User: The target is an HTH gntR-type domain-containing protein from Bacillaceae. Its site spans several strands and the neighboring helices and loops. The binder is a nanobody.

Target: MEKDNLNRDQLYLYEEIMTGLMHYIKSNGLKEGDRIPTEKELGDLFKASRISIRRAIKELVDEGTLTIVRGKGTFVSAPRKEIHLLDLQGFTEGLTTENDTITKDIISIQKIKSNPDLDKIFNSRYKEYIELVRKVYRNDQALSVDYAYLPVDLYPGIEEKITPESSTFAIIHDEYAVKFKRVRKNLEFVYPDEELQTHLKVNNFNLLVLVDKVIYGEQDLPVHYSKYYLIAERVQLRLEHIINPE

Starting nanobody: EVQLVESGGGVVQPGGSLRLSCAASGFPFKYIGMYWYRQAAGIERELIASITATGGADYVDSVKGRFTISRDNSENTMYLQMNSLRAEDTGLYYCAKRSSDSVPGGGGGLSKNAVWGQGTLVTVSS

Co-folded model of the target and the binder:
Amino acid sequence: MEKDNLNRDQLYLYEEIMTGLMHYIKSNGLKEGDRIPTEKELGDLFKASRISIRRAIKELVDEGTLTIVRGKGTFVSAPRKEIHLLDLQGFTEGLTTENDTITKDIISIQKIKSNPDLDKIFNSRYKEYIELVRKVYRNDQALSVDYAYLPVDLYPGIEEKITPESSTFAIIHDEYAVKFKRVRKNLEFVYPDEELQTHLKVNNFNLLVLVDKVIYGEQDLPVHYSKYYLIAERVQLRLEHIINPE
Amino acid sequence: EVQLVESGGGVVQPGGSLRLSCAASGFPFKYIGMYWYRQAAGIERELIASITATGGADYVDSVKGRFTISRDNSENTMYLQMNSLRAEDTGLYYCAKRSSDSVPGGGGGLSKNAVWGQGTLVTVSS
């Protein structure tokens, strides 16, 4: 029995409603924190049952596009940002898209002396580093805090060339001629300390992804080290590898 | 030598205001993010505000809207404007920066790896 009494010209499948609601959000310039119309209003707008509207909203909530606040309504969330683990470009260059505004703030730039952890990473080759600490925003929301360690001997004067808008990888490539040959990334899941909680505007229950990255140059010598702390609920990690290249 | 010297503490009634200063020397202040901590009696120091090298400010919820952190790079000085003070704001206030000897990426937390001033006492009482 496949017969039903519904007027198909007046009804949407919940998947079509999801698509229409995404379009409505974009067309009306709704941003994170903006309230969407009520289920009744959306039913009238899409000429759909409240059951179909509720299902579409639930699916968008489950995927992180919307957030329900009981007693107050349904609000636009930012979708998770794709972090491409095999991407060869700099971290922030890989983040920029037409629909996202990526901005950076320099927390600090400091010359530091080596320590046992840096000695282990750089095989005790260098005595001093520029520590560059940056906060990265997506659409005015904190996304990450990055700690980069740049041997002074490899990059003399680099601290004077760094601005919030600049790409550290581009500066290294264009002005220092250090070649990147191999990258090692280790990922961990950690909870933020008080510094990270303040910078990222998260609490001690929010999970972070820590990406620990070492870049090797000529003769497999370490030439760059960084740690990125990503707010886990705002990202998804993507790895794409071509199988069987010709 | 790195030095951080706080000043501006004192006794004030609830609802009052104070402005704290942190005079910095011995490092290139304009490139360094700075922090305010406070410590009430019998409690560990807590981070309450931070300011980036370029002036971006962040606050914990308990002081947001009442306290304003700022910096004057020409005077190598950081400030904390405290308004609408409450009894629970009583404590010793410290300015801080990350130590140049700290573990990469903060592995032990800022409070364990910071350079501190001597503190300035704020007392909010009627």
């Amino acid at each position: 029995m496949e017969k039903d009494n519904l007027n198909r010209d007046q009804l949407y499948l919940y998947e079509e409603i999801m698509t229409g609601l995404m379009h409505y959000i974009k067309s009306n310039g709704l941003k994170e924190g903006d309230r969407i119309p009520t289920e009744k209003e959306l039913g009238d707008l899409f000429k759909a049952s409240r059951i179909s509207i509720r299902r579409a909203i639930k699916e968008l909530v489950d995927e992180g596009t919307l957030t329900i606040v009981r007693g107050k309504g349904t609000f636009v969330s930012a979708p998770r940002k794709e972090i491409h683990l095999l991407d060869l470009q700099g971290f922030t260059e890989g983040l920029t898209t037409e629909n996202d505004t990526i901005t950076k703030d320099i927390i600090s730039i400091q010359k530091i002396k080596s320590n046992p952890d840096l000695d282990k990473i750089f095989n005790s080759r260098y005595k001093e580093y520029i520590e560059l600490v940056r906060k990265v925003y997506r659409n005015d929301q904190a996304l990450s805090v990055d700690y980069a360690y740049l041997p002074v001997d490899l990059y003399p004067g680099i601290e004077e060339k760094i601005t919030p808008e600049s790409s550290t990888f581009a500066i290294i490539h264009d002005e220092y001629a250090v070649k990147f040959k191999r990258v090692r990334k280790n990922l961990e899941f950690v909870y933020p300390d008080e510094e990270l909680q303040t910078h990222l505007k998260v609490n001690n229950f929010n999970l972070l992804v820590l990406v620990d990255k070492v870049i090797y140059g000529e003769q497999d010598l370490p030439v760059h080290y960084s740690k990125y702390y990503l707010i886990a609920e705002r990202v998804q990690l993507r790895l794409e590898h071509i199988i069987n290249p010709e | 030598e790195v030095q951080l010297v706080e000043s501006g503490g004192g006794v004030v009634q609830p609802g009052g205001s104070l402005r704290l200063s942190c005079a910095a020397s011995g490092f290139p202040f304009k490139y360094i993010g700075m922090y305010w901590y406070r410590q009430a009696a019998g409690i560990e120091r807590e981070l309450i505000a931070s300011i980036t090298a370029t002036g971006g400010a962040d606050y914990v919820d308990s002081v947001k809207g009442r306290f304003t952190i700022s910096r004057d790079n020409s005077e190598n000085t950081m400030y904390l404007q405290m308004n609408s003070l409450r009894a629970e704001d009583t404590g010793l206030y410290y300015c801080a920066k990350r130590s140049s000897d700290s573990v990469p990426g903060g592995g032990g937390g800022l409070s364990k790896n910071a350079v501190w001033g001597q503190g300035t006492l704020v007392t909010v009482s009627s």

How do they meet?

Model: All structures and binding effects here are computed, not measured. Numbering is sequential along each chain, without an antibody scheme. CDR1 and CDR2 form backbone hydrogen bonds with the target strand around Ile107, CDR3 reaches target Gln110, Glu131 and Tyr149, and the framework meets the helix bearing target Glu194. Changed residues always belong to the binder, and their partners to the target.

User: What about threonine 54 to arginine with glycine 106 to tyrosine? Thr54 in CDR2 hydrogen-bonds to Asp105; Gly106 in CDR3 grazes Asp193.

Model: This variant ranks far below the start. Arg54 rests against Pro164 instead, Tyr106 brushes Val190, and binder Tyr37 loses Glu194. Losing the Asp105 bond may contribute, but neither change is isolated.

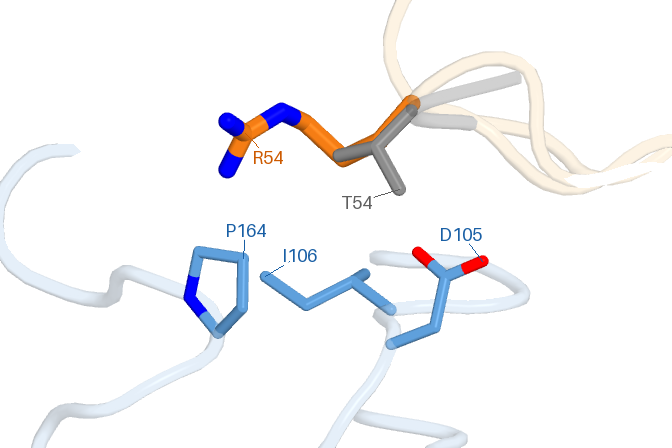
Threonine 54 to arginine, old side chain gray and new orange, with target Asp105, Ile106 and Pro164 in blue. These views use one predicted model apiece and draw its polar contacts as dashes; the description keeps to bonds found in a majority of the models.

User: And threonine 54 to arginine with isoleucine 32 to histidine? Ile32 in CDR1 lies against Gln110.

Model: Predicted affinity is far lower than the start's. No reliable pose emerges, so contacts cannot explain why.

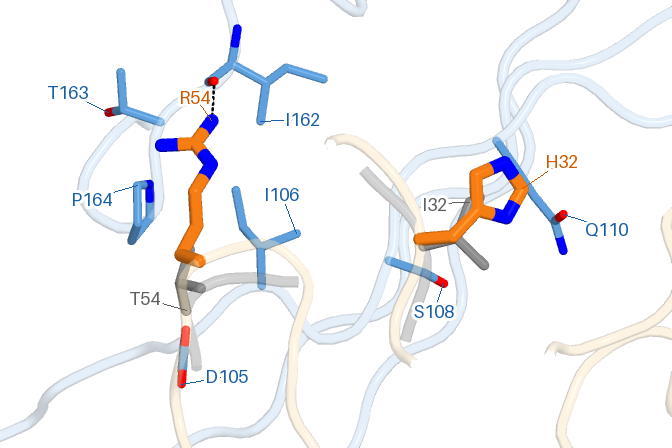
Threonine 54 to arginine and isoleucine 32 to histidine, with target Asp105, Gln110 and Pro164.

User: In CDR3, proline 104 to arginine, glycine 105 to serine and leucine 110 to proline? Pro104 touches Asn115, Asp117, Leu118 and Tyr149; Gly105 bonds to Tyr149 and Tyr229; Leu110 meets Glu195.

Model: The calculation strongly disfavors this, and the start remains the running best. Arg104 forms salt bridges with Asp193 and Glu195, but Ser105 keeps only Tyr229 and Pro110 merely skims Asp193. The lost packing may outweigh the new charge pairing.

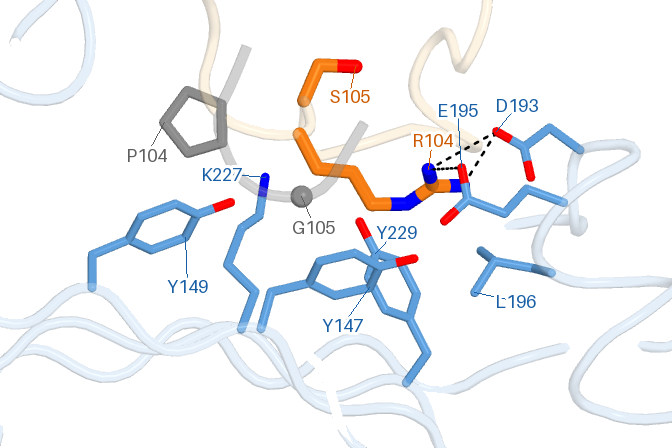
Proline 104 to arginine and glycine 105 to serine, with target Asp193, Glu195 and Tyr229.

User: Tyrosine 31 to arginine? This CDR1 residue holds Ile109 and hydrogen-bonds to Glu160.

Model: Predicted affinity is higher, making this the running best. Arg31 keeps the Ile109 contacts and forms a salt bridge with Glu160, while binder Arg98 gains a backbone bond to Gln110. A positive charge probably suits this acidic edge.

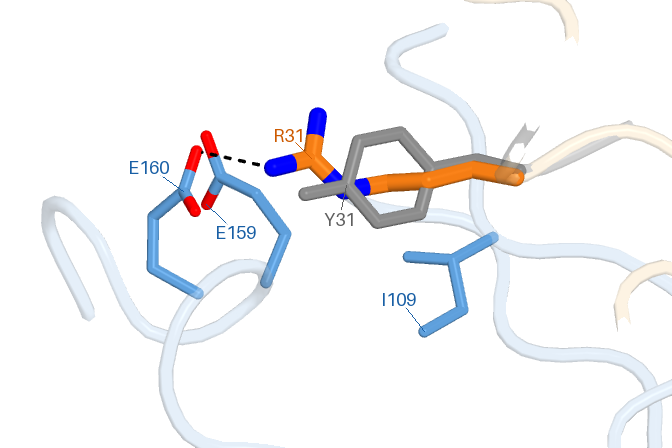
Tyrosine 31 to arginine, with target Ile109, Glu159 and Glu160.

User: Lysine 97 to threonine? Lys97, at the base of CDR3, hydrogen-bonds to Gln110.

Model: It ranks far worse than the running best. Thr97 finds no lasting partner, and binder Arg98 and Ser100 lose backbone bonds to Gln110 and Lys113. Threonine seems too short to reach, loosening the adjoining loop.

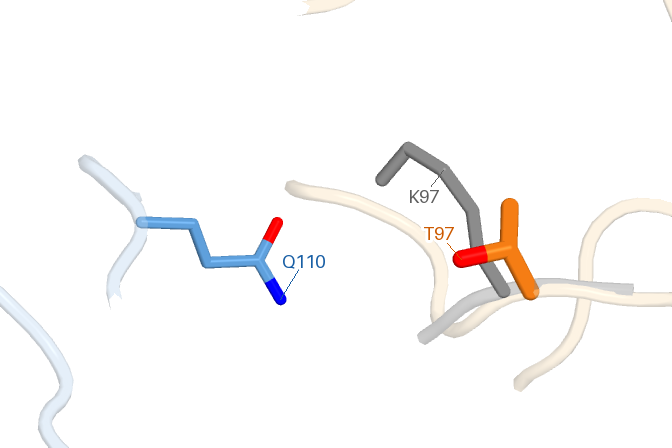
Lysine 97 to threonine, with target Gln110.

User: Arginine 98 to leucine with proline 104 to alanine? Arg98 pairs with Glu131 and Glu195 and touches Gln110 and Tyr147; Pro104 contacts Asp117, Leu118, Tyr149 and Tyr225.

Model: This is computed to be very unfavorable. Leu98 touches Glu195 but cannot form salt bridges, and Ala104 hardly reaches the target. Lost charge and lost packing could both matter.

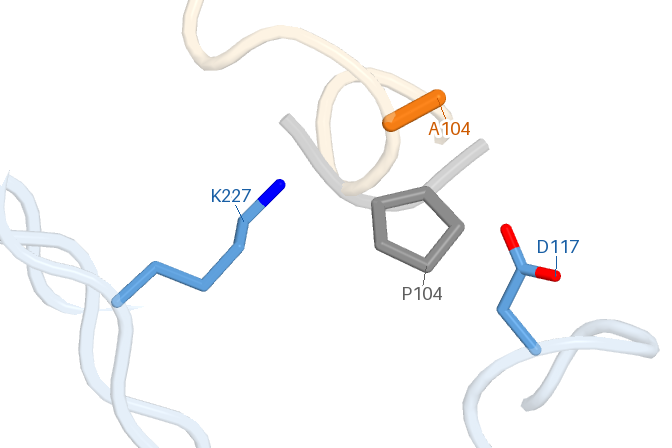
Proline 104 to alanine, with target Asp117 and Lys227, the old binder overlaid on the new pose.

User: Arginine 98 to aspartate, beside those same glutamates, with glycine 105 to leucine? Gly105's backbone bonds to Tyr149.

Model: The variant ranks far lower. Its pose is too uncertain to interpret, though repulsion between aspartate and the target's glutamates is plausible.

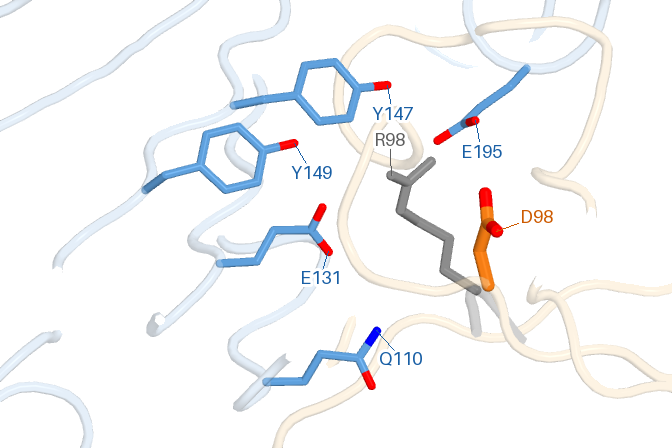
Arginine 98 to aspartate, overlaid on the earlier design's pose, with target Glu131 and Glu195.

User: Proline 104 to arginine, glycine 107 to proline and glycine 109 to leucine? Pro104 sits around Leu118 and Tyr149; the glycine backbones bond to Tyr229 and Asp193, respectively.

Model: The calculation favors this, and all three changes carry forward. Arg104 has no persistent contact, Pro107 brushes Tyr149 and Lys227, and Leu109 leans on Asp193. These contacts explain little; replacing glycines may make the loop less floppy.

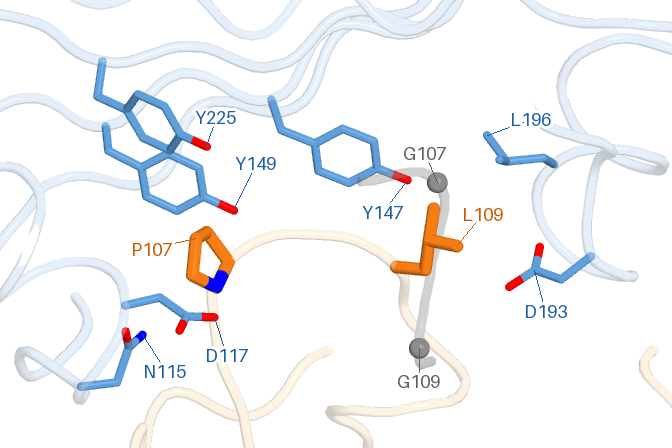
Glycine 107 to proline and glycine 109 to leucine, with target Tyr149 and Asp193, the old binder overlaid on the new pose.

User: Lysine 97 to glutamine with glycine 106 to glutamine? Lys97 still bonds to Gln110; Gly106 skims Asn115 and Asp117.

Model: Predicted affinity is much lower. Gln97 holds nothing steadily, Gln106 grazes Asp193, and binder Tyr35 loses its His199 bond. Lysine's reach or charge may be needed, although Gln106 could share the blame.

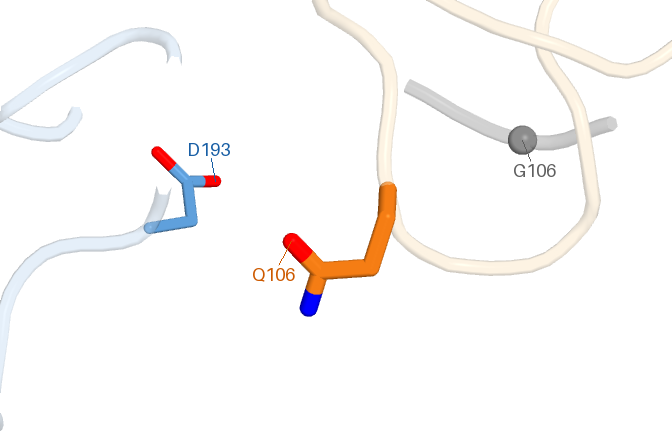
Glycine 106 to glutamine, with target Asp193, the old binder overlaid on the new pose.

User: Arginine 98 to threonine alone? Here Arg98 engages Gln110, Glu131 and Tyr147.

Model: It ranks far worse. Thr98 hydrogen-bonds to Gln110 but gives up the Glu131 salt bridge and Tyr147 packing, suggesting this position needs a long, positive side chain.

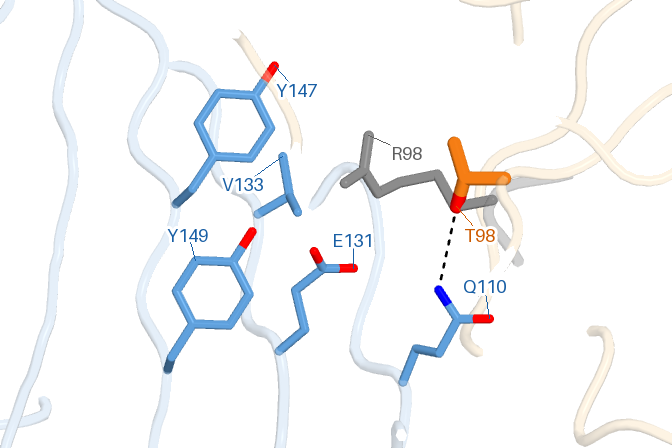
Arginine 98 to threonine, with target Gln110, Glu131 and Tyr147.

User: Serine 50 to histidine, alanine 53 to phenylalanine and glycine 108 to arginine? In CDR2, Ser50 grazes Thr198 and His199, and Ala53 pairs with the backbone of Ile106 and Ile107. Gly108 has no regular partner.

Model: Together they are strongly disfavored by the calculation. Phe53 keeps the backbone bonds and adds Ile109 packing, while His50 and Arg108 make only glancing contact. The contacts leave the drop unexplained.

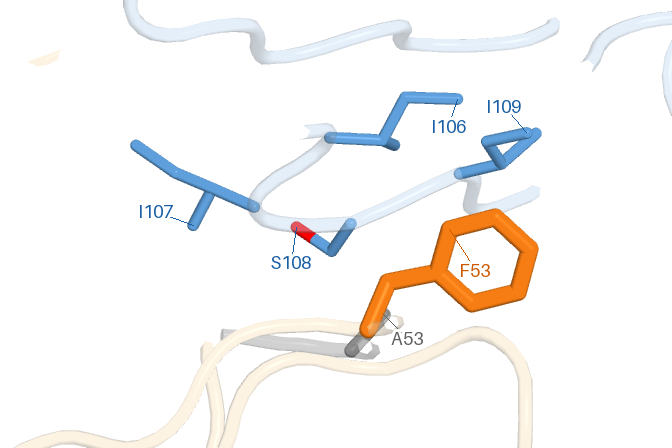
Alanine 53 to phenylalanine, with target Ile106, Ile107 and Ile109.

User: Threonine 52 to phenylalanine with glycine 105 to serine? Thr52 in CDR2 bonds to Asp105 and touches Ile107; Gly105 now just brushes Asn115.

Model: This variant ranks higher and becomes the running best. Phe52 lies across Asp105, Ile107 and Lys135, while Ser105 hydrogen-bonds to Asp117 and meets Tyr149. Broader strand coverage, a better anchored CDR3, or both could be responsible.

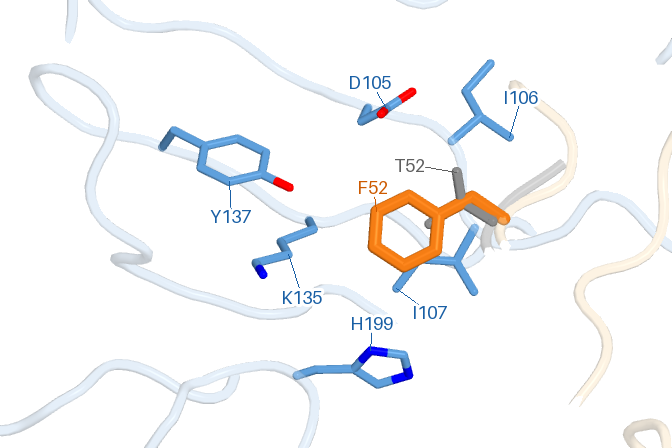
Threonine 52 to phenylalanine, with target Asp105, Ile107 and Lys135.

User: Aspartate 58 to serine with serine 100 to asparagine? Asp58 in CDR2 forms a salt bridge with Lys135 and contacts Thr198 and His199; Ser100 meets Gln110, Ile112 and Lys113.

Model: Predicted affinity is lower. Asn100 preserves serine's contacts, whereas Ser58 bonds to Thr198's backbone but loses Lys135 and His199. That loss is the likelier cause.

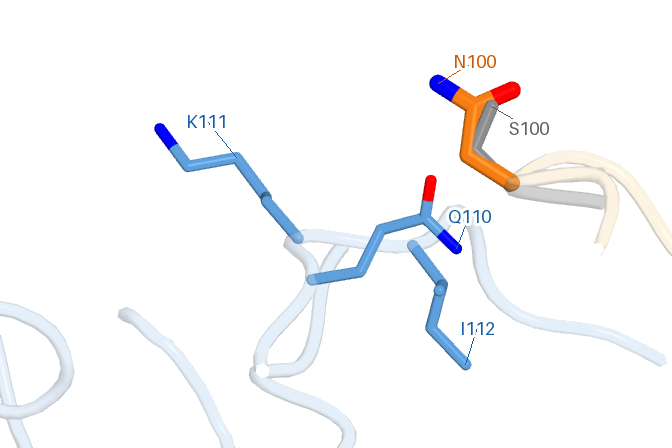
Serine 100 to asparagine, with target Gln110, Lys111 and Ile112.

User: Phenylalanine 52 to asparagine with lysine 97 to asparagine? Phe52 covers Asp105, Ile107 and Lys135; Lys97 holds Gln110.

Model: The pair is computed to be highly unfavorable. Asn52 bonds to Asp105 but misses Lys135, and Asn97 loses Gln110. This fits the other lysine replacements, though removing the ring may also cost something.

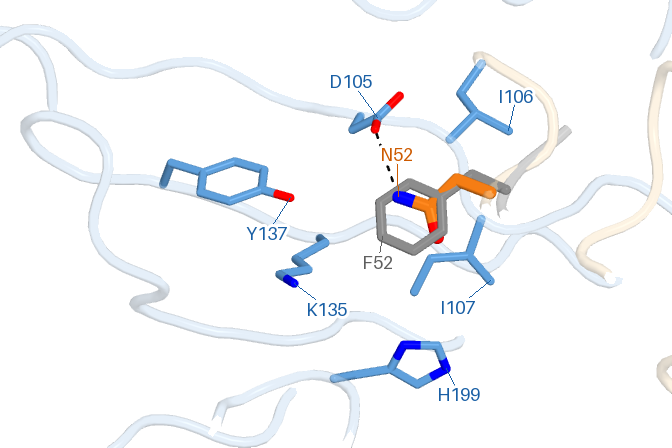
Phenylalanine 52 to asparagine, with target Asp105, Ile107 and Lys135.

User: Threonine 54 to valine, arginine 98 to tyrosine and valine 103 to serine? Thr54 bonds to Asp105 and Ile106, Arg98 pairs with Glu131 and Glu195, and Val103 skims Asn115 and Pro116.

Model: This ranks far below the running best. Val54 keeps Ile106 but loses Asp105, Tyr98 hydrogen-bonds to Glu195, and Ser103 stays peripheral. The missing salt bridges probably contribute.

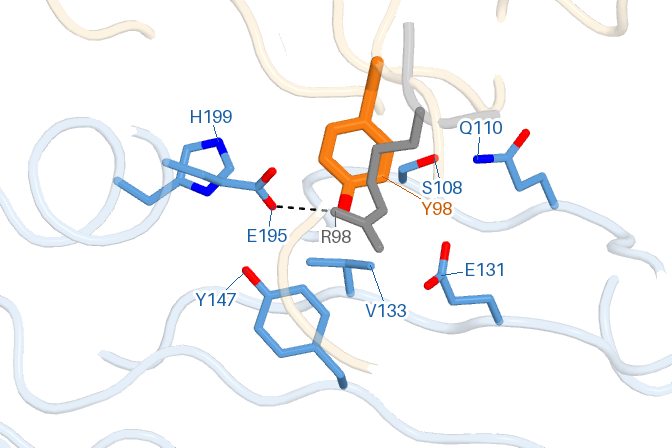
Arginine 98 to tyrosine, with target Glu131, Val133 and Glu195.

User: Serine 102 to threonine with leucine 110 to isoleucine? Ser102 grazes Asn115; Leu110 rests on Glu194.

Model: Predicted affinity is about the same, so the running best stands. Thr102 gains a hydrogen bond to Asn115 while Ile110 eases off Glu194, possibly an even trade.

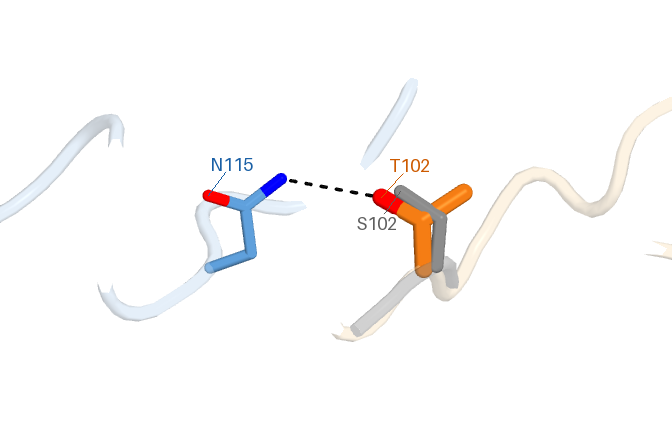
Serine 102 to threonine, with target Asn115.

User: Which design is best overall?

Model: The one carrying Arg31, Phe52, Arg104, Ser105, Pro107 and Leu109. It ranks far better than the start, with a confidently predicted interface.

Its sequence: EVQLVESGGGVVQPGGSLRLSCAASGFPFKRIGMYWYRQAAGIERELIASIFATGGADYVDSVKGRFTISRDNSENTMYLQMNSLRAEDTGLYYCAKRSSDSVRSGPGLLSKNAVWGQGTLVTVSS

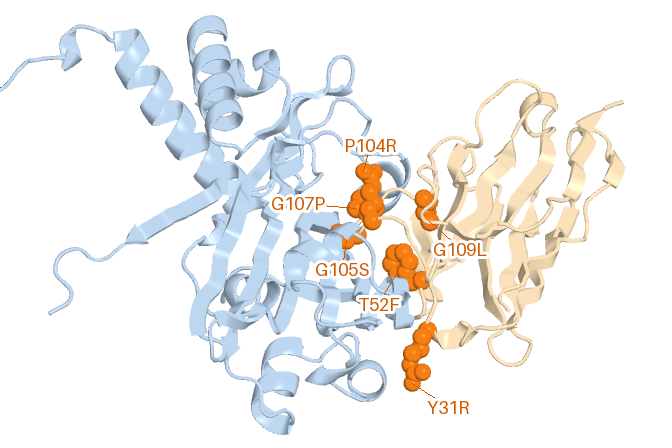
The final complex, target pale blue and binder pale orange, with side chains differing from the start as orange spheres.

User: What does this target want from a binder?

Model: The predictions favor long, positive side chains at the base of CDR3: Lys97 for target Gln110, and Arg98 for target Glu131 and Glu195. They also favor binder Arg31, although its Glu160 salt bridge is absent from the final model.

Favored designs keep CDR1 and CDR2 backbone pairing along the target strand. With less certainty, since these positions changed alongside others, the predictions prefer an aromatic ring at binder position 52, a hydroxyl at 54 for target Asp105, and an acid at 58 for target Lys135. The same caution applies to a CDR3 with fewer glycines, where Ser105 bonds to target Asp117 and Pro107 ends up against target Tyr147, Leu196 and Tyr229.

Above all, the predictions argue against shortening or neutralizing binder positions 97 and 98: every variant replacing either ranks far lower.